# Designing a minibinder against an Mrr domain protein

An arginine stands out on this target's helical binding site, its long, positively charged side chain close to a patch of tryptophan, leucine and isoleucine. The target is a restriction endonuclease type IV Mrr domain-containing protein, and the binder is a 66-residue minibinder. All structures and binding effects described here are computed, not measured.

Target sequence: MLPEDKMPEAEVTLRLAISLIESDHVVGDIQAAIDGAQVKTGSTIHFPIVEFLNAHGWESTEQREQWQAKYSNKKYSASIIIHSSSGEGDLVADLKSGQRLRVESKKGPLKRSKSSQEYPLIREAIGQLITVEHAEESDVLAVAVPKSEKFDALAEQWRIRPLMKSTGLHIITVGRDNSISGLSDVGI

Starting binder: SKEYEKKFKKAADGSEDLVEDAIKEKSPEETMKLIVKLIKDLAKEFYRKDVVKLFDKLMDMFDANQ

A model of the two together, with the target as the first chain:
Amino acid sequence: MLPEDKMPEAEVTLRLAISLIESDHVVGDIQAAIDGAQVKTGSTIHFPIVEFLNAHGWESTEQREQWQAKYSNKKYSASIIIHSSSGEGDLVADLKSGQRLRVESKKGPLKRSKSSQEYPLIREAIGQLITVEHAEESDVLAVAVPKSEKFDALAEQWRIRPLMKSTGLHIITVGRDNSISGLSDVGI
Amino acid sequence: SKEYEKKFKKAADGSEDLVEDAIKEKSPEETMKLIVKLIKDLAKEFYRKDVVKLFDKLMDMFDANQ
């Protein structure tokens, strides 16, 4: 039931979390902050978190039927902890390098559209990233957006800008095959 | 509140002036470090939403001169 022409923000965050764990890049659990309005409003389900995670082999460790939970996969020692408080980043992970990764995720189109939504989304995410609370100087700060022709091109343009070169901010693009790009300089 | 709005406008105008001067006198790297520092400092005192909006404006200024 996922839209073919866009990737919801929760999907970006969770595909990144899955990719990081399954590619053995993290120590300990990943914290994923997902706004409840992204999951459902009233009786309308916008993103089926539990079904999405189950389809990827990730199952809740709790007995209750709720989407805010700790999810595990028998193949991996790390878990994904899903909650709704995003002040420290939409995704927080401890990398094997010893650095803490903090990610601000944005939804967006997978196909070309008449509106230029991708650029404002990336810039907004960068602004949110530099205002993340409790960030330390050694933290790896990244924006995550869907992998698409336009997002990939914009990510490349941003990566060569003075902001990214001087501050070490990263832009990650996340594919529906759980591929990720944009963290190669921290070994990912 | 009216006091908050006055405080933020004064801080925002000051930030814009500093960035405008840096664009003329400093490297792109130094100017971007200034923008980041200003935004981080303002986020300690003002609403994050307002500060991110100011970041967008400062980036418009920066982009227009590159």

That arginine is R123, and the binder's third helix meets it with D56, D60 and D63. The binder's second helix runs past target P162, L163, T167, I130 and T131. Each trial mutates the parent sequence, meaning the best design so far, and is compared with it.

## Trial 1: M32Y+A43S+R48I+D63F

This combination is expected to reduce affinity sharply. In the parent, M32 rests against target P162 and L163, and A43 against T131, while R48 and D63 form salt bridges. Isoleucine and phenylalanine cannot replace those bridges, but without a reliable pose for the variant, the cause stays uncertain.

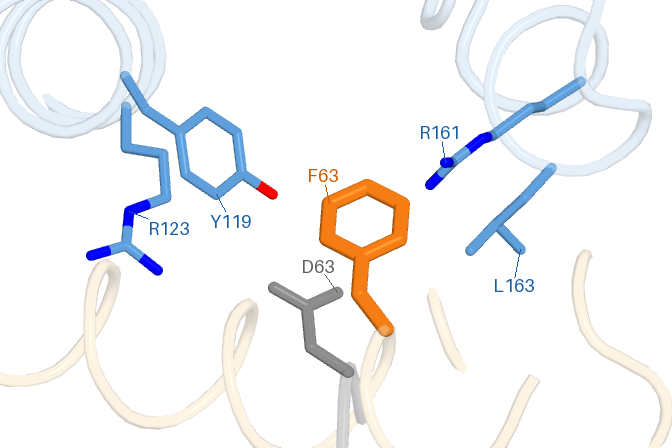
D63F near target Y119, R123 and R161, with the old side chain gray, the new one orange and target residues blue. Dashes in these pictures mark polar contacts in a single prediction; some don't hold up in repeat predictions, and the text doesn't count them.

## Trial 2: E29K+K33T+K40E+D60T

A large reduction in affinity is expected, and the variant cannot be placed with confidence. Parent E29, K33 and K40 lie beside target P162, S166 and I130, respectively. D60T removes a charge paired with target R123, one plausible cost among several.

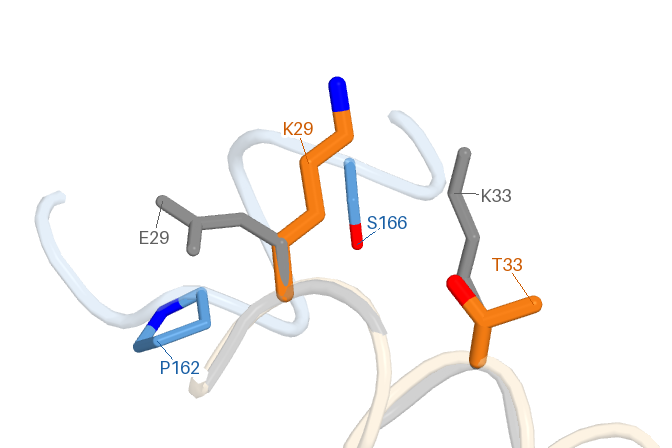
E29K and K33T, overlaid on the parent's pose, near target P162 and S166.

## Trial 3: V36T+I39A+R48Y+D63V

These mutations are expected to reduce affinity greatly. V36T and I39A take away hydrophobic surface facing target T167 and I130, while the other two remove charged partners for E104, R123 and R161. No dependable pose shows which matters most.

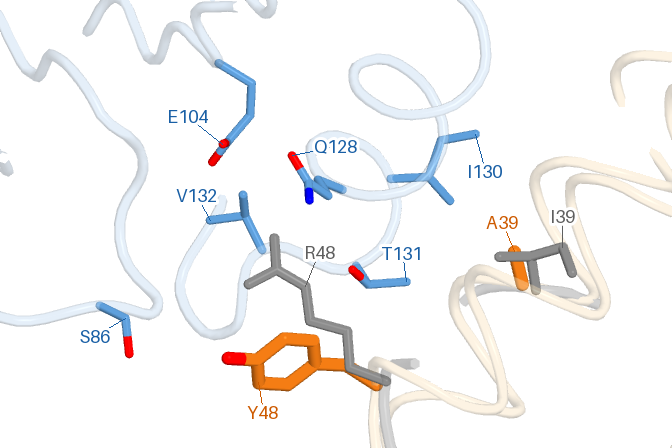
R48Y and I39A near target E104, Q128, I130 and T131.

## Trial 4: K40M+F55A+D56Y+M59R

Expected affinity falls steeply. Parent F55 covers target I126, G127 and I130, which alanine is too small to do. M59R puts a positive charge near target R123 just as D56Y removes a negative one. Both explanations are inferences, since the binding mode is unresolved.

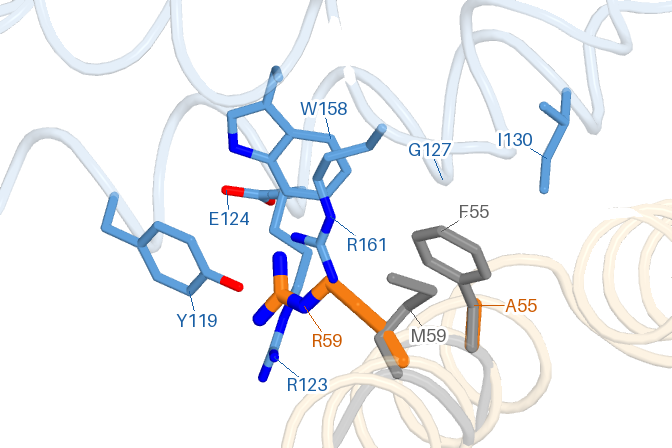
F55A and M59R, overlaid on the parent's pose, near target R123, G127, I130 and W158.

## Trial 5: M32Q+I39T+R48Q

Together these are expected to enhance affinity greatly. On the second helix, Q32 keeps methionine's contacts and adds a hydrogen bond to the target's L163 backbone, while T39 still touches I130. On the third, Q48 gives up the salt bridge to E104 but retains hydrogen bonds to T131 and the Q128 backbone.

Binder V52 and M59 also gain contact with target E124 and L163, respectively, although D63 loses its bridge to R123. Glutamine's ability to both pack and hydrogen-bond may explain the gain, but no mutation is isolated. This variant becomes the parent sequence.

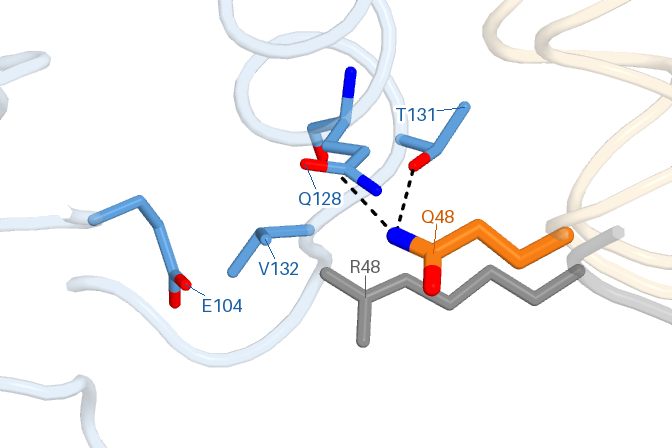
R48Q near target E104, Q128 and T131.

## Trial 6: Q32M+Q48E+D56Q

The expectation here is much reduced affinity. M32 loses target P162 and the L163 backbone bond. E48 only grazes Q128 and T131, perhaps because a carboxylate cannot donate hydrogen bonds as an amide does. Q56 trades a salt bridge with R123 for a hydrogen bond.

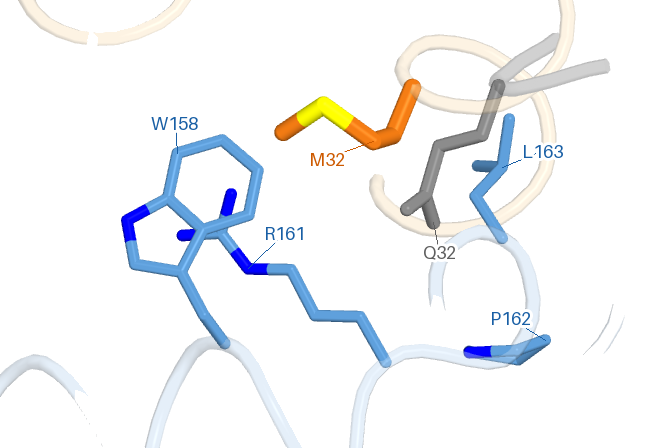
Q32M near target W158, P162 and L163.

## Trial 7: Q32M+V51L

This pair is expected to reduce affinity substantially. L51 touches target T131 as valine did, while M32 again loses P162 and the backbone bond. Binder M59 also slips off W158. The repeated pattern suggests that Q32's amide helps seat the binder, though V51L may contribute to the loss.

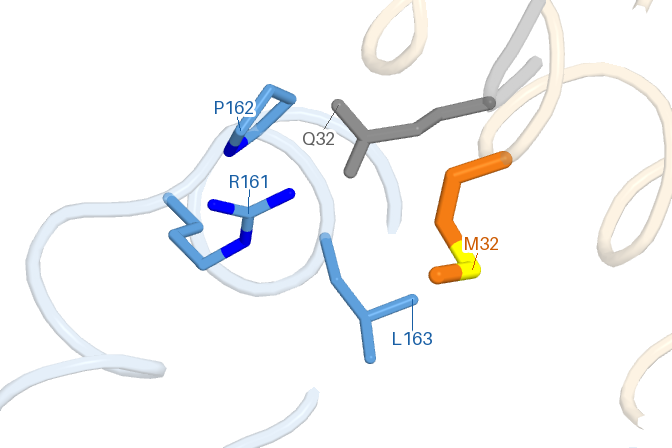
Q32M beside target R161, P162 and L163.

## Trial 8: E29Q+Q32Y+K33I+F62Y

Affinity is expected to drop markedly. Y32 lies against target W158 without the L163 backbone bond, and I33 contacts L163 instead of S166. Q29 and Y62 find no lasting partner, and binder V36 loses L163 and T167. The new hydrophobic contacts apparently fail to compensate.

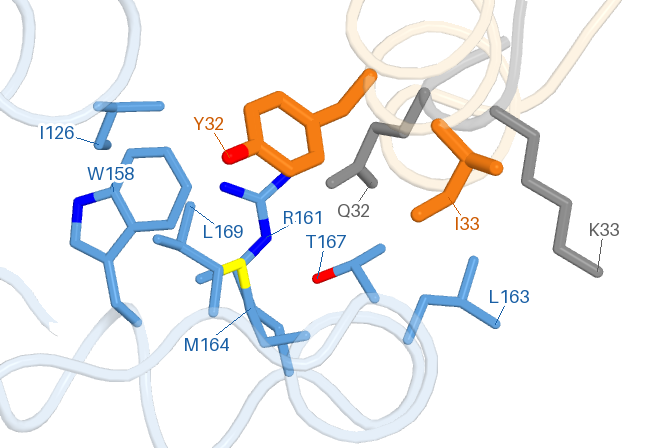
Q32Y and K33I near target W158, L163 and T167.

## Trial 9: E29R+V52I

A large reduction in affinity is expected from these two. R29 only brushes target P162, where glutamate sat against it. I52 keeps Q128 but exchanges E124 for G127. These modest shifts do not readily explain so large an effect.

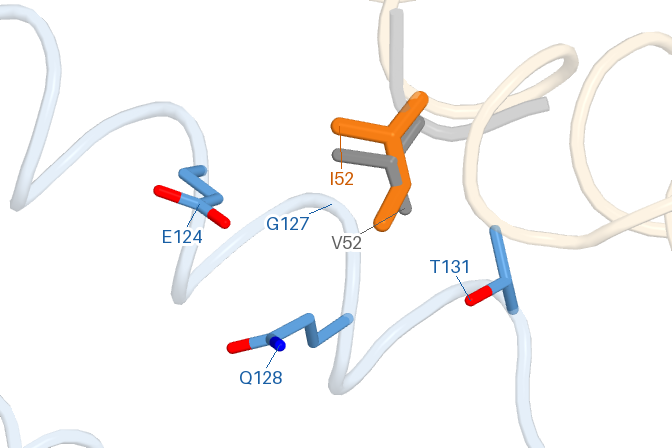
V52I near target E124, G127 and Q128.

## Trial 10: K33L+Y47R

This pair is expected to enhance affinity. Lysine 33 lay against target S166, whereas leucine only skims P162 and S166. Position 47, in a binder loop, has no persistent target contact before or after. The contacts leave the gain unexplained, and both mutations are carried forward.

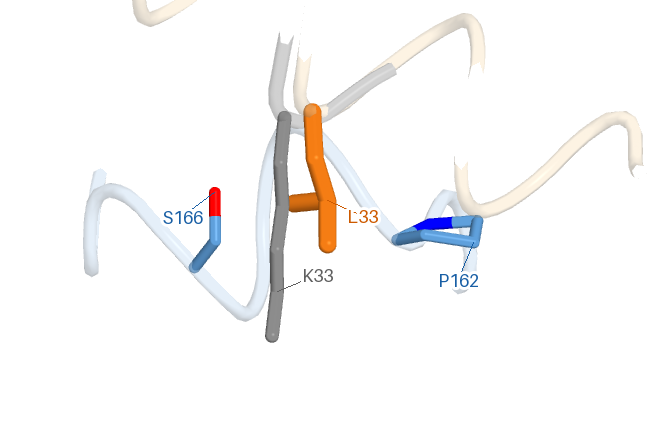
K33L near target P162 and S166.

## Trial 11: T39N+K40L+V51G+D63Y

Greatly reduced affinity is expected, with no trustworthy pose. Parent T39 and K40 touch target I130, and V51 touches T131. Glycine removes a side chain and tends to destabilize helices, while tyrosine cannot reproduce D63's salt bridge to target R161.

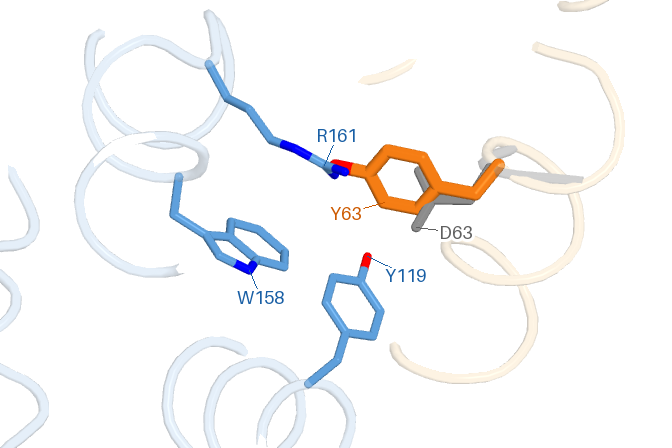
D63Y, overlaid on the parent's pose, near target Y119, W158 and R161.

## Trial 12: V52T+M59N+D63F

These are expected to reduce affinity severely. V52T and M59N put polar groups where the parent has hydrophobic side chains, against target G127 and Q128 and against W158 and L163. As in every trial replacing D63, the pose is uncertain, but D63 never changes alone.

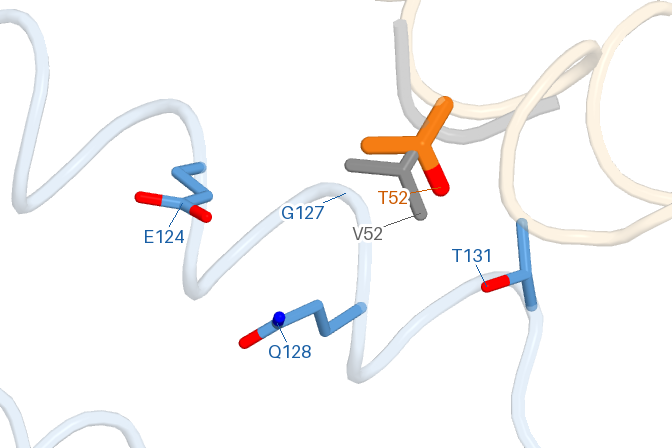
V52T near target E124, G127 and Q128.

## Trial 13: E16L+D56S+L58F+N65S

Enhanced affinity is expected for this set. S56 still lies against target R123, with a hydrogen bond replacing aspartate's salt bridge. The other positions make no sustained target contact, so any effect from them is probably indirect. A charge at 56 seems dispensable, though serine cannot be credited alone. All four mutations enter the parent sequence.

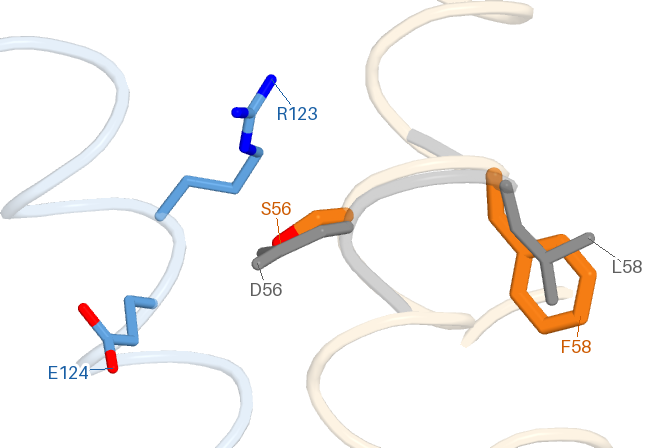
D56S and L58F, shown with target R123 and E124.

## Trial 14: Q32W+T39H+V52M+F55W

This set is expected to reduce affinity. W32, H39 and W55 form new hydrogen bonds to target T167, the G127 backbone and the R123 backbone, respectively, and M52 keeps valine's partners. However, the pose shifts, position 32 loses its backbone bond, and position 55 and V36 both leave L163. The bulkier side chains may displace the helices from a better fit.

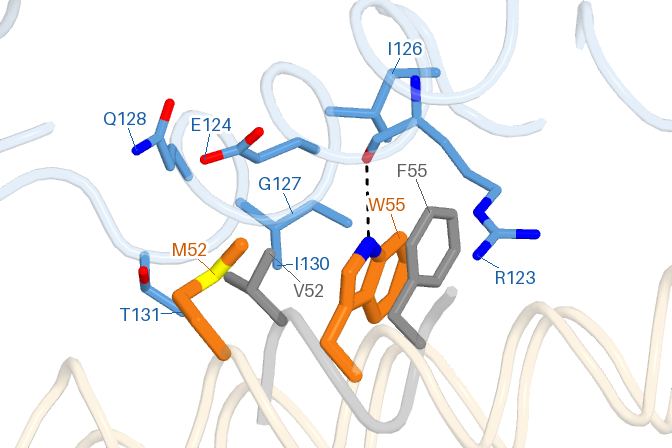
F55W and V52M near target R123, I126, G127 and I130.

## Trial 15: A43T+Q48S

Affinity is expected to stay about the same. T43 adds target E133 to alanine's contact with T131. S48 keeps the T131 hydrogen bond but loses the one to the Q128 backbone. The changes may offset each other or may both matter little. The parent sequence is retained.

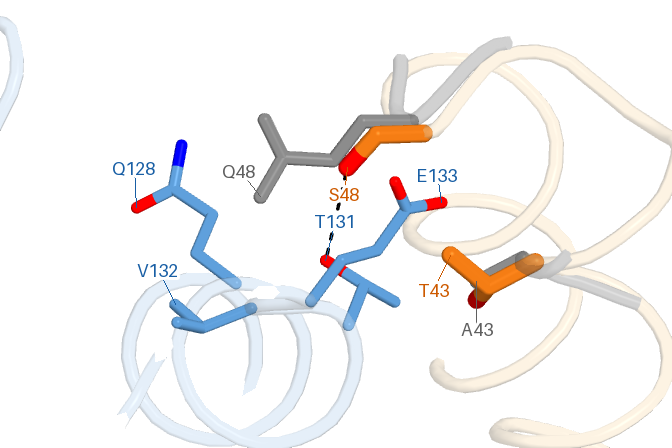
Q48S and A43T near target Q128, T131 and E133.

## What this target wants from a binder

The best design comes from trial 13 and carries M32Q+I39T+R48Q, K33L+Y47R and E16L+D56S+L58F+N65S. Its interface is modelled with confidence, and its expected affinity is far above that of the starting binder.

Final binder: SKEYEKKFKKAADGSLDLVEDAIKEKSPEETQLLIVKLTKDLAKEFRQKDVVKLFSKFMDMFDASQ

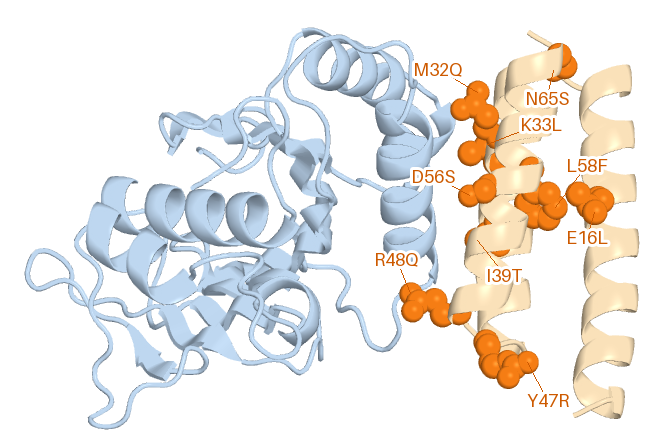
The final complex, with the target pale blue, the binder pale orange and side chains that differ from the start as orange spheres.

The predictions favor a hydrophobic center: binder F55 over target I126, G127 and I130, M59 against W158 and L163, and compact valines at 36 and 52. Around it, they favor neutral polar side chains: Q32 reaching the target's L163 backbone, T39 against I130, and a small hydrogen bond donor or glutamine at 48 for T131. At the charged end, binder S56 and D60 meet target R123, while D63 engages Y119 and R161. At the other end of the second helix from T39, E29 rests on target P162.

The predictions disfavor methionine or aromatics at 32, acidic or hydrophobic residues at 48, replacing E29, D60 or D63, and either stripping or enlarging the hydrophobic center. Because every trial combines mutations, these preferences are inferences, best supported where a pattern recurs, as at positions 32 and 63.